The target is a bacterial Rrf2 family transcriptional regulator.

Target sequence: MKLTRAGEYGIRGMLYLAMQPKDRVTLLSDISNTQNIPESYLSKIFQILTKAGLVRSHRGFKGGYTLGLPPEEITIKDIIEGIEGPIALNRCAMEESLCSEDTGCRIQDVWKDAQNAMVGVLAGTTLANLVEKSLSGGS

Starting nanobody, numbered sequentially along the chain: QVQLQESGGGLVQAGGSLRLSCKASGIILSKYRNTWYRQAPGKERELVALIDKDDTTYTVDSVKGRFTISRDNVQNTVYLEMNNLKPEDTAVYYCNARDIVRNISYWGQGTQVTVSS

Structure prediction before any mutation:
Amino acid sequence: MKLTRAGEYGIRGMLYLAMQPKDRVTLLSDISNTQNIPESYLSKIFQILTKAGLVRSHRGFKGGYTLGLPPEEITIKDIIEGIEGPIALNRCAMEESLCSEDTGCRIQDVWKDAQNAMVGVLAGTTLANLVEKSLSGGS
Amino acid sequence: QVQLQESGGGLVQAGGSLRLSCKASGIILSKYRNTWYRQAPGKERELVALIDKDDTTYTVDSVKGRFTISRDNVQNTVYLEMNNLKPEDTAVYYCNARDIVRNISYWGQGTQVTVSS
């Protein structure tokens, strides 16, 4: 897996939202300034996140964004796949037909297990977990 | 009408086992992320285990090796096998089915699990 800058910025932006008081509408400019992300780039990322259901945009005098679901229901896998599409370790783990040789077929279970381990952690790491970890860890 | 119905909770002694079931009606579970959460008194609800639409599975470290999630697509039911139960596993366990793109999250009513020492 190769995480792009867009994926990284999406995670950082959504973590910032998750750390805000519940139901507080957060301006994109505030996220841009605090996370040191160019606002025009962040705008493109948040349009994608809105379309993916991960954030909700708010119009008005002080419009901005909120999370689309509670932070305990949004995971790192959701954010990455919303921005970058399905996560895969390699082609062999994704497609059984690519492992037609006997030796290749024996190793495919290892690749599938490795992908499950990596993607499983991402799928099980919620924004709520990250907020709790930041507060308790003091990092 | 969508319903998620948990069953299989109860009182068990430490070291014992339980199997939780979550039967769905009105949706096809394999088209959603299926997650077991739990909430102990005075604590925030926490993710315990999940099985995603792509069959990716995950269990949190505190229950790894003891709890196993699975899904039976014919029965439209997700399971949580809980072995070697400890008093700290005492909580209300909730089944969740989630579709992030449509901003949909369905919850069961919860089933109490109590592990006595």
């Amino acid at each position: 897996m190769k995480l792009t800058r867009a994926g990284e910025y999406g995670i950082r932006g959504m973590l910032y939202l998750a750390m805000q008081p519940k139901d507080r509408v957060t301006l994109l400019s505030d996220i841009s300034n605090t996370q040191n992300i160019p606002e025009s780039y962040l705008s493109k990322i948040f349009q994608i996140l809105t379309k993916a259901g991960l954030v909700r945009s708010h119009r008005g005098f002080k419009g901005g964004y909120t999370l689309g679901l509670p932070p305990e229901e949004i995971t790192i896998k959701d954010i990455i796949e919303g921005i970058e599409g399905p996560i895969a370790l390699n082609r062999c783990a994704m497609e059984e037909s690519l492992c037609s040789e006997d030796t290749g077929c024996r190793i495919q279970d290892v690749w599938k297990d490795a992908q499950n381990a990596m993607v499983g952690v991402l799928a099980g790491t919620t924004l709520a977990n990250l907020v709790e970890k930041s507060l308790s860890g003091g990092s | 009408q969508v319903q998620l119905q948990e069953s299989g909770g109860g009182l068990v002694q430490a070291g014992g086992s339980l199997r939780l079931s979550c039967k769905a009606s009105g949706i096809i579970l394999s088209k959603y992320r299926n997650t077991w959460y739990r909430q102990a008194p005075g604590k925030e609800r926490e993710l315990v285990a999940l099985i995603d639409k792509d069959d990716t599975t995950y269990t949190v470290d505190s229950v790894k090796g003891r709890f196993t999630i699975s899904r039976d697509n014919v029965q439209n039911t997700v399971y949580l096998e809980m072995n070697n139960l400890k008093p700290e596993d005492t909580a209300v366990y909730y089944c969740n089915a989630r579709d992030i793109v449509r901003n949909i999250s369905y919850w069961g009513q919860g089933t109490q699990v109590t592990v006595s020492s």

All structures and changes in binding described here are predictions, not measurements.

## Variant 1

The swaps are T56D in CDR2, and I100L and S105A in CDR3. On the target, Thr56 packs against Val119, Ile100 rests on Leu54 and Leu69, and Ser105 hydrogen-bonds to Glu73.

The modelled interface deteriorates sharply, with no reliable pose, and the starting design remains the baseline. A charge beside nonpolar Val119 and the loss of a hydroxyl are both plausible costs.

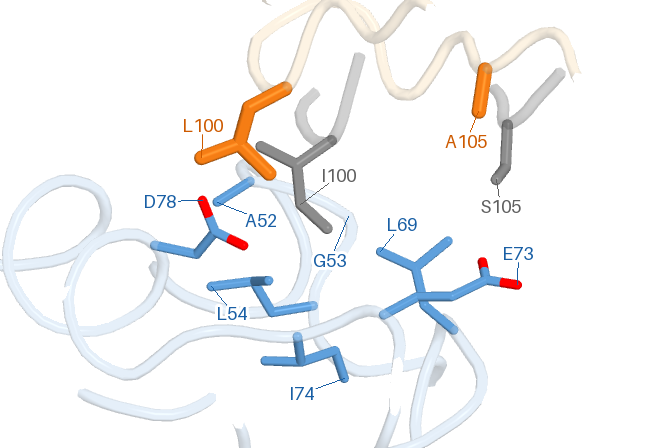
I100L and S105A near target Leu54, Leu69 and Glu73, with old side chains gray, new ones orange and target residues blue. Each close-up shows one of several predicted models, with close polar atoms joined by dashes; only those that persist from model to model count as bonds in the text.

## Variant 2

R33E replaces a CDR1 arginine that hydrogen-bonds to target Thr75 and forms a salt bridge with Asp78. In CDR2, L50I alters a contact with target Ala123, and Y58F one with Gly120, Val121 and Gly124.

The set is predicted to impair binding severely and is dropped. No dependable pose emerges, perhaps because Glu33 would repel the target's Asp78.

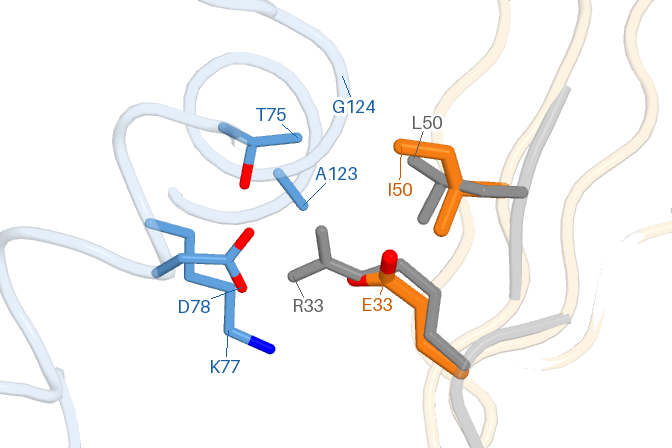
R33E and L50I superposed near target Thr75, Asp78 and Ala123.

## Variant 3

D52E lengthens a CDR2 side chain that pairs with target Lys77, while S105D replaces the serine bonded to target Glu73.

The modelled interface deteriorates, so the baseline stays. Glu52 keeps its salt bridge, but the binder's Asp54 loses its own to Lys77. Asp105 also puts a negative charge beside the target's Glu73, a likely source of repulsion.

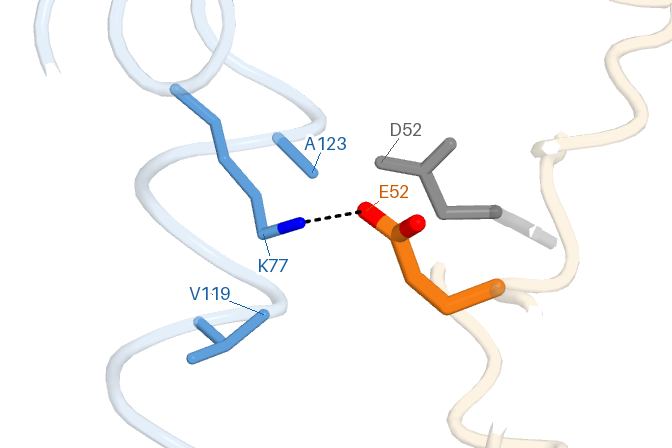
D52E with target Lys77, Val119 and Ala123.

## Variant 4

T56S trims a methyl group from the residue against target Val119. I100P replaces the isoleucine lying on target Leu54 and Leu69.

Together they are predicted to impair binding greatly, and neither is kept. The binder finds no convincing placement. Both swaps reduce nonpolar reach, and proline may also distort CDR3.

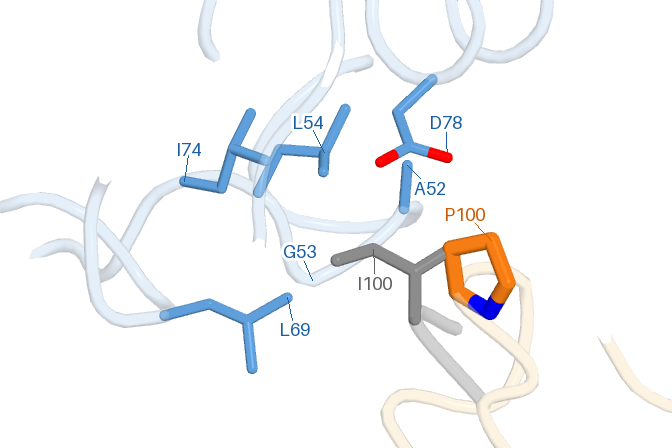
I100P near target Leu54 and Leu69.

## Variant 5

D55N neutralizes a CDR2 residue that only grazes target Asn116. V101W enlarges a CDR3 residue at the fringe of target Lys51, Ala52 and Gly53.

This pair is predicted to improve binding and becomes the baseline. Asn55 remains peripheral, while Trp101 packs against target Ala52, Leu54, Asp78 and Gly82. The added burial may outweigh polar contacts lost at binder Arg33, Arg45 and Arg98, though the charge change could also contribute.

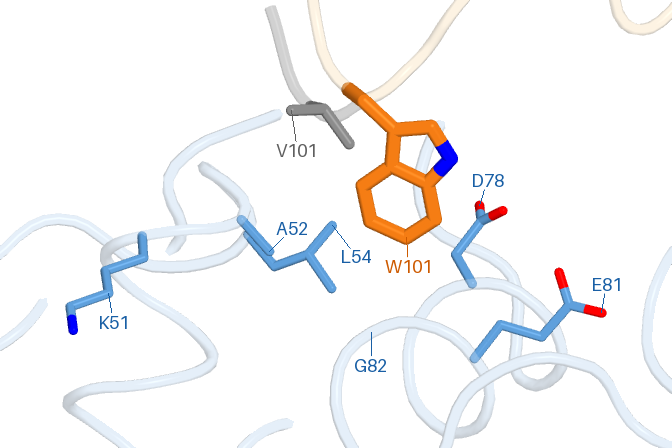
V101W among target Ala52, Leu54, Asp78 and Gly82.

## Variant 6

T56F puts an aromatic ring where threonine meets target Val119. W101P removes the tryptophan spanning target Ala52, Leu54, Asp78 and Gly82.

The modelled interface deteriorates badly, leaving no trustworthy pose, and variant 5 remains the baseline. Possibly the tryptophan's packing is lost while CDR2 cannot accommodate the new ring.

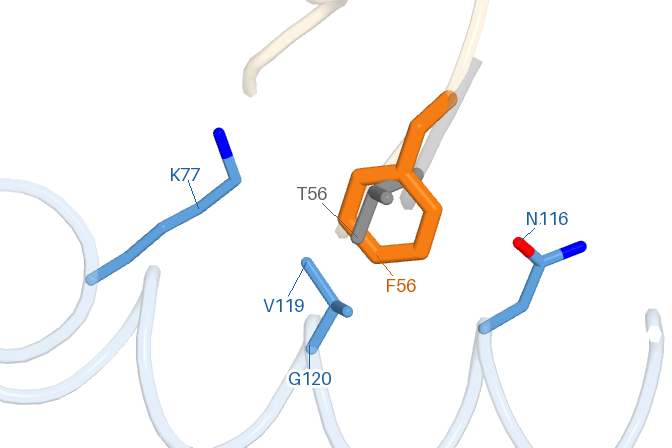
T56F near target Lys77, Asn116, Val119 and Gly120.

## Variant 7

T56F and W101P return, again replacing the contact with target Val119 and the broad tryptophan patch. They are joined by N55G, at the residue that brushes target Asn116.

The modelled interface improves, and all three swaps enter the baseline. The binder shifts, with Phe56 spreading across target Lys77, Asn116, Val119, Gly120 and Ala123, while Pro101 retains Ala52. Binder Arg33 and Tyr37 gain hydrogen bonds to the backbone and side chain region of target Glu73.

Only N55G separates this from variant 6, yet Gly55 makes no lasting target contact. Its backbone freedom probably lets CDR2 seat the neighbouring ring.

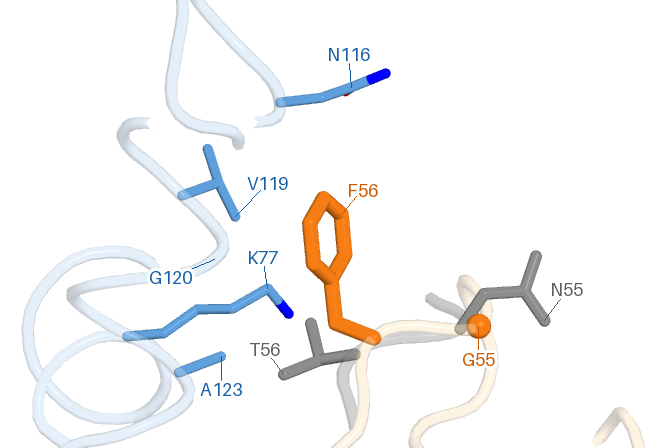
T56F and N55G superposed near target Lys77, Asn116, Val119, Gly120 and Ala123.

## Variant 8

F56S removes the ring covering the target patch around Val119. I100P replaces an isoleucine that now rests on target Gly53 and Leu69.

The pair is predicted to impair binding heavily and is discarded. No credible pose remains, plausibly because two separate hydrophobic contacts shrink at once.

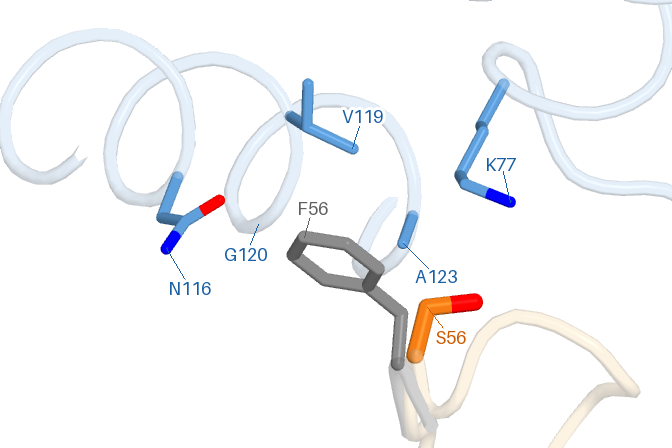
F56S superposed near target Lys77, Val119 and Ala123.

## Variant 9

R33P removes the arginine that binds the target's Glu73 backbone and Asp78. Y58F takes the hydroxyl off a ring now lying on target Gly124 and Thr126.

The modelled interface deteriorates greatly, and the baseline holds. The binder moves, Pro33 has no stable partner, and Phe58 settles on target Gly120 and Gly124. Binder Arg98 takes over the contacts with Asp78 and the Glu73 backbone, apparently without making up for the losses, which include the bridge from binder Asp54 to target Lys77.

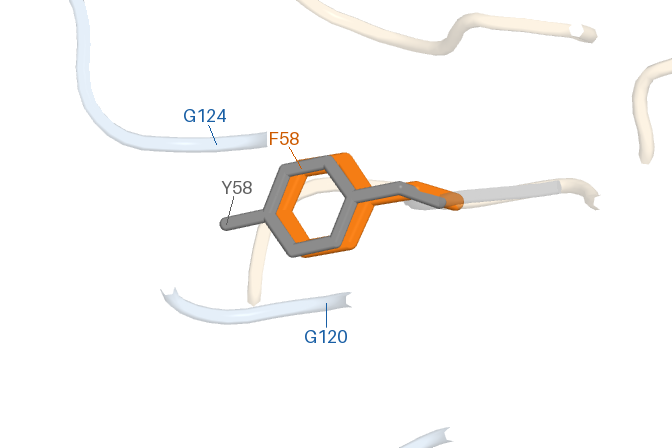
Y58F superposed near target Gly120 and Gly124.

## Variant 10

Y58S shrinks the residue on target Gly124 and Thr126. R98L neutralizes a CDR3 arginine that packs against target Leu69 and lies near the like-charged target Arg56.

Predicted binding is essentially unchanged, and the baseline is retained. Ser58 only skims the surface, while Leu98 keeps the Leu69 contact. Either neither original side chain is essential in this pose, or relief of repulsion offsets the lost packing.

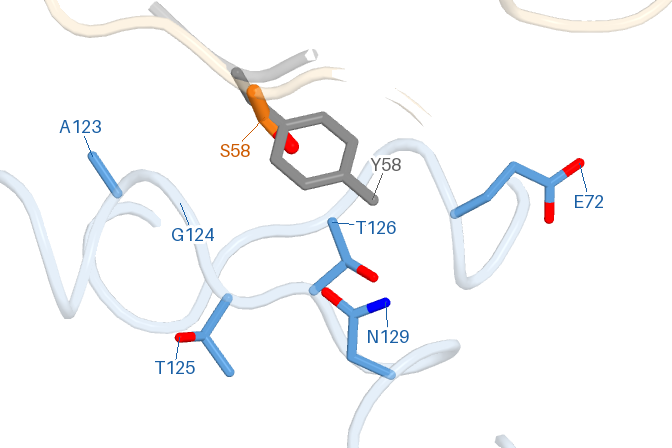
Y58S near target Ala123, Gly124 and Thr126.

## Variant 11

R33K changes the positive group that engages the target's Glu73 backbone and Asp78. F56Y adds a hydroxyl to the ring over target Val119 and its neighbours.

These swaps are predicted to impair binding strongly and are rejected. Lys33 keeps both interactions, and Tyr56 preserves the packing while adding a hydrogen bond to target Asn116. The contacts do not explain the loss.

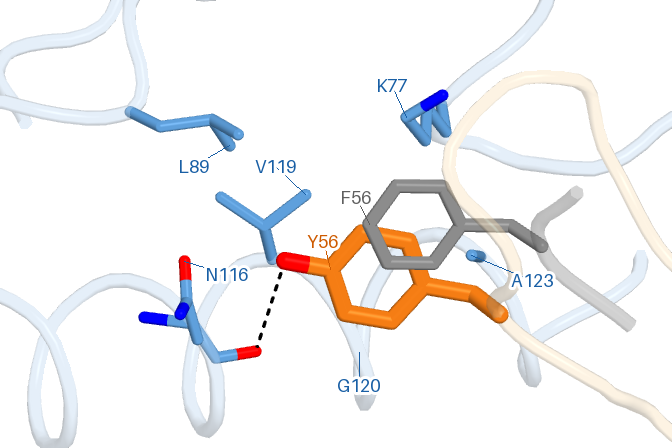
F56Y with target Lys77, Asn116, Val119 and Ala123.

## Variant 12

F56Y is tried again on the patch around target Val119, now with I28T, at a CDR1 position with no persistent target contact.

The modelled interface deteriorates, leaving the baseline in place. Thr28 also stays clear of the target. Tyr56 again bonds to target Asn116, but here loses Gly120 and Ala123. Both tyrosine variants fare worse, suggesting that the hydrogen bond may not repay the cost of burying a hydroxyl.

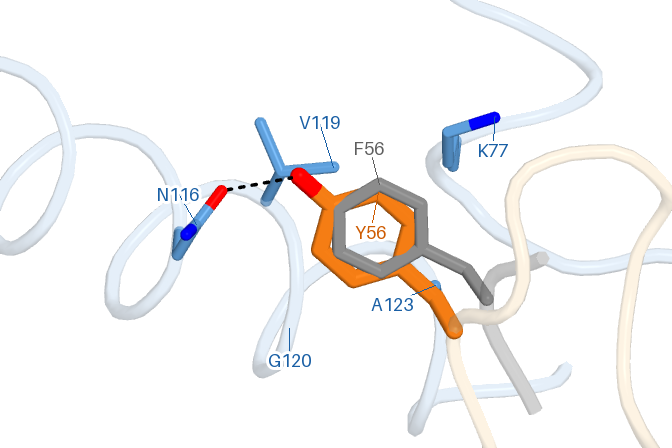
F56Y beside target Asn116, Val119, Gly120 and Ala123.

## Variant 13

D54S removes a CDR2 carboxylate that pairs with target Lys77 but also sits near Glu81. Y58R replaces the ring on target Gly124 and Thr126.

The combination is predicted to impair binding and is not carried forward. Ser54 hardly reaches Lys77, and Arg58 packs only against Thr126. The missing salt bridge and reduced packing probably outweigh any relief of repulsion from Glu81.

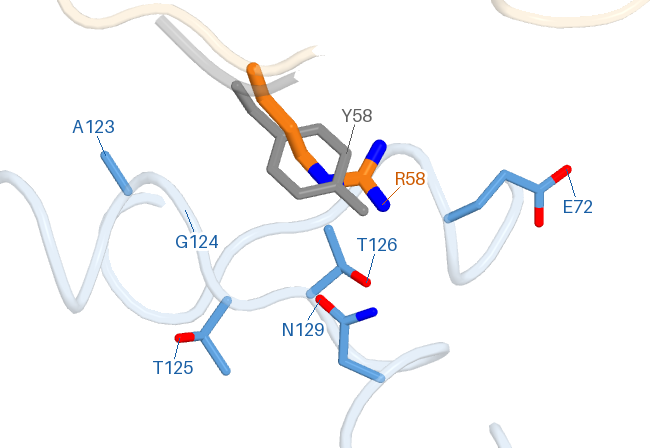
Y58R near target Gly124 and Thr126.

## Variant 14

Y58W enlarges the ring on target Gly124 and Thr126, and I100T makes the contact with target Gly53 and Leu69 smaller and more polar.

The modelled interface deteriorates severely, with no reliable placement, so both are dropped. Tryptophan may be too bulky for its site, and threonine may be a poor partner for Leu69.

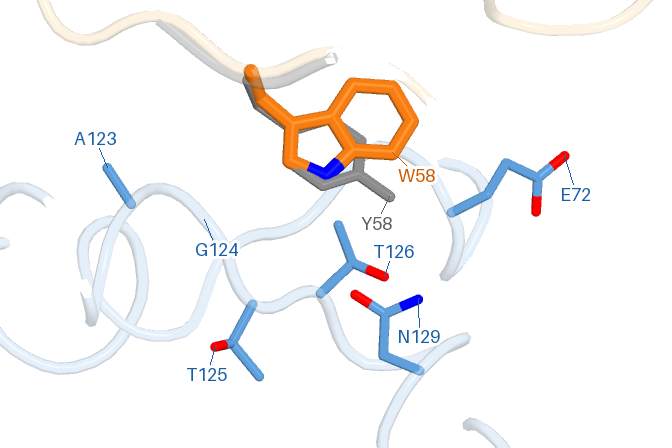
Y58W superposed near target Ala123, Gly124 and Thr126.

## Variant 15

R33K revisits the arginine holding the target's Glu73 backbone and Asp78. I100V shortens the side chain on target Gly53 and Leu69.

Predicted binding is greatly impaired, and the baseline stands. Lys33 again keeps its partners, but Val100 contacts target Leu54 and Asp78 instead, and binder Pro101 leaves target Ala52. Disturbed CDR3 packing is one possible cause. Since both lysine variants fall far short, arginine's broader charged group may also matter.

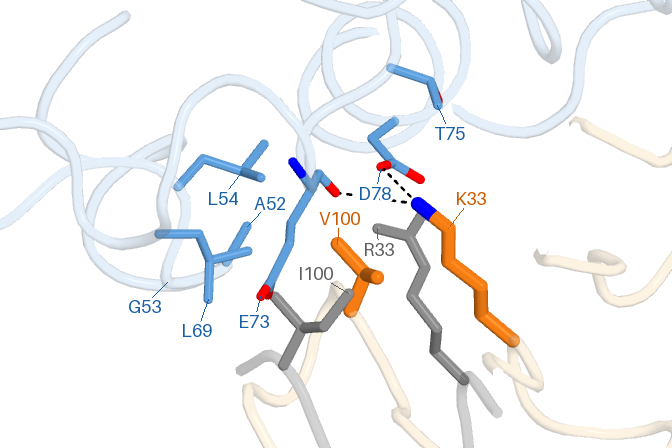
I100V and R33K near target Leu54, Leu69, Glu73 and Asp78.

## Variant 16

T57V replaces a CDR2 threonine in glancing contact with target Ala123. Y58L puts an aliphatic side chain in place of the ring on target Gly124 and Thr126.

The swaps are predicted to improve binding and form the new baseline. Val57 remains marginal, and Leu58 covers the same two residues. Leucine may fit more snugly, or valine may favor the local strand conformation, but the unchanged contacts cannot settle this.

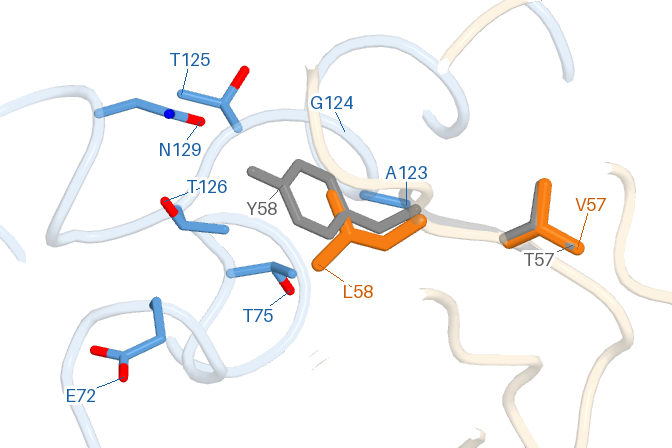
Y58L and T57V near target Ala123, Gly124 and Thr126.

## Variant 17

L58E charges the residue on target Gly124 and Thr126, and R98E reverses the charge against target Leu69. N103Y replaces a CDR3 asparagine that packs against and hydrogen-bonds to target Arg56.

The modelled interface deteriorates sharply, and the baseline is kept. No dependable pose is found. Two new carboxylates near the target's acidic Glu72 and Glu73 loop could be costly, as could the added bulk of tyrosine.

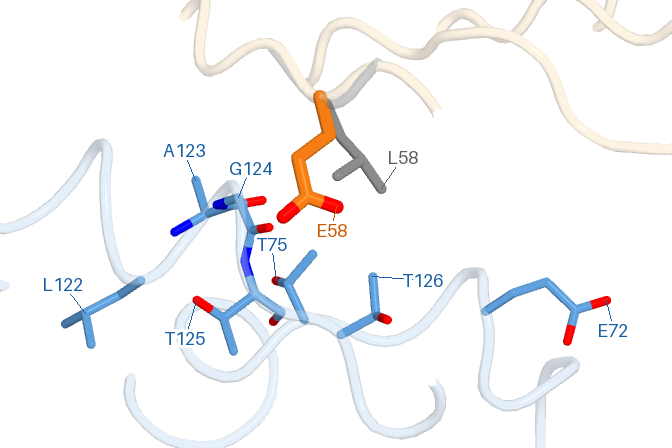
L58E superposed near target Glu72, Gly124 and Thr126.

## What the predictions favor

The best design is variant 16, which carries D55G, T56F, T57V, Y58L and V101P relative to the start. It has a confidently modelled interface and is predicted to bind far better than the starting nanobody.

Final sequence: QVQLQESGGGLVQAGGSLRLSCKASGIILSKYRNTWYRQAPGKERELVALIDKDGFVLTVDSVKGRFTISRDNVQNTVYLEMNNLKPEDTAVYYCNARDIPRNISYWGQGTQVTVSS

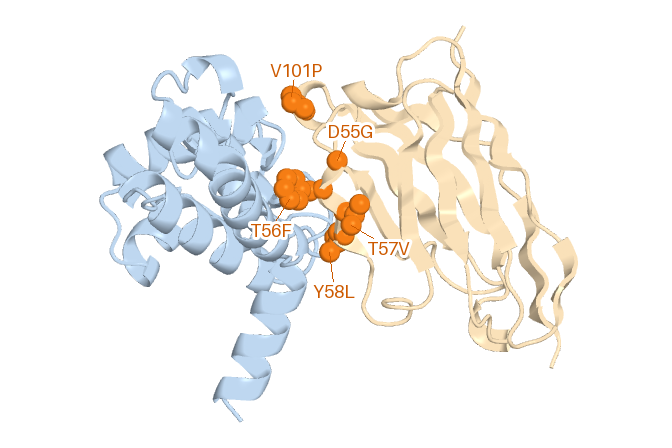
The final complex, with the target pale blue, the binder pale orange and side chains that differ from the start as orange spheres.

Because the swaps come in groups, most single-position preferences are inferences. The clearest is glycine at binder position 55 when Phe56 and Pro101 are present. The predictions favor phenylalanine at 56, covering the target's Asn116 to Ala123 helix, followed by Val57 and a medium-sized nonpolar Leu58 on target Gly124 and Thr126.

The charged contacts favor Arg33 facing target Asp78, and aspartates at 52 and 54 facing target Lys77, with framework Tyr37 bonding to target Glu73. In CDR3, Ile100 and Arg98 rest on target Leu69, Pro101 touches target Ala52, and Asn103 bonds to target Arg56. Position 98 appears to tolerate leucine.

The predictions argue against replacing Arg33 or Ile100, since every variant that does so fares far worse, even with similar side chains. They also disfavor serine, aspartate or tyrosine at 56, tryptophan or a charge at 58, and new acidic groups near the target's Glu72, Glu73 and Asp78.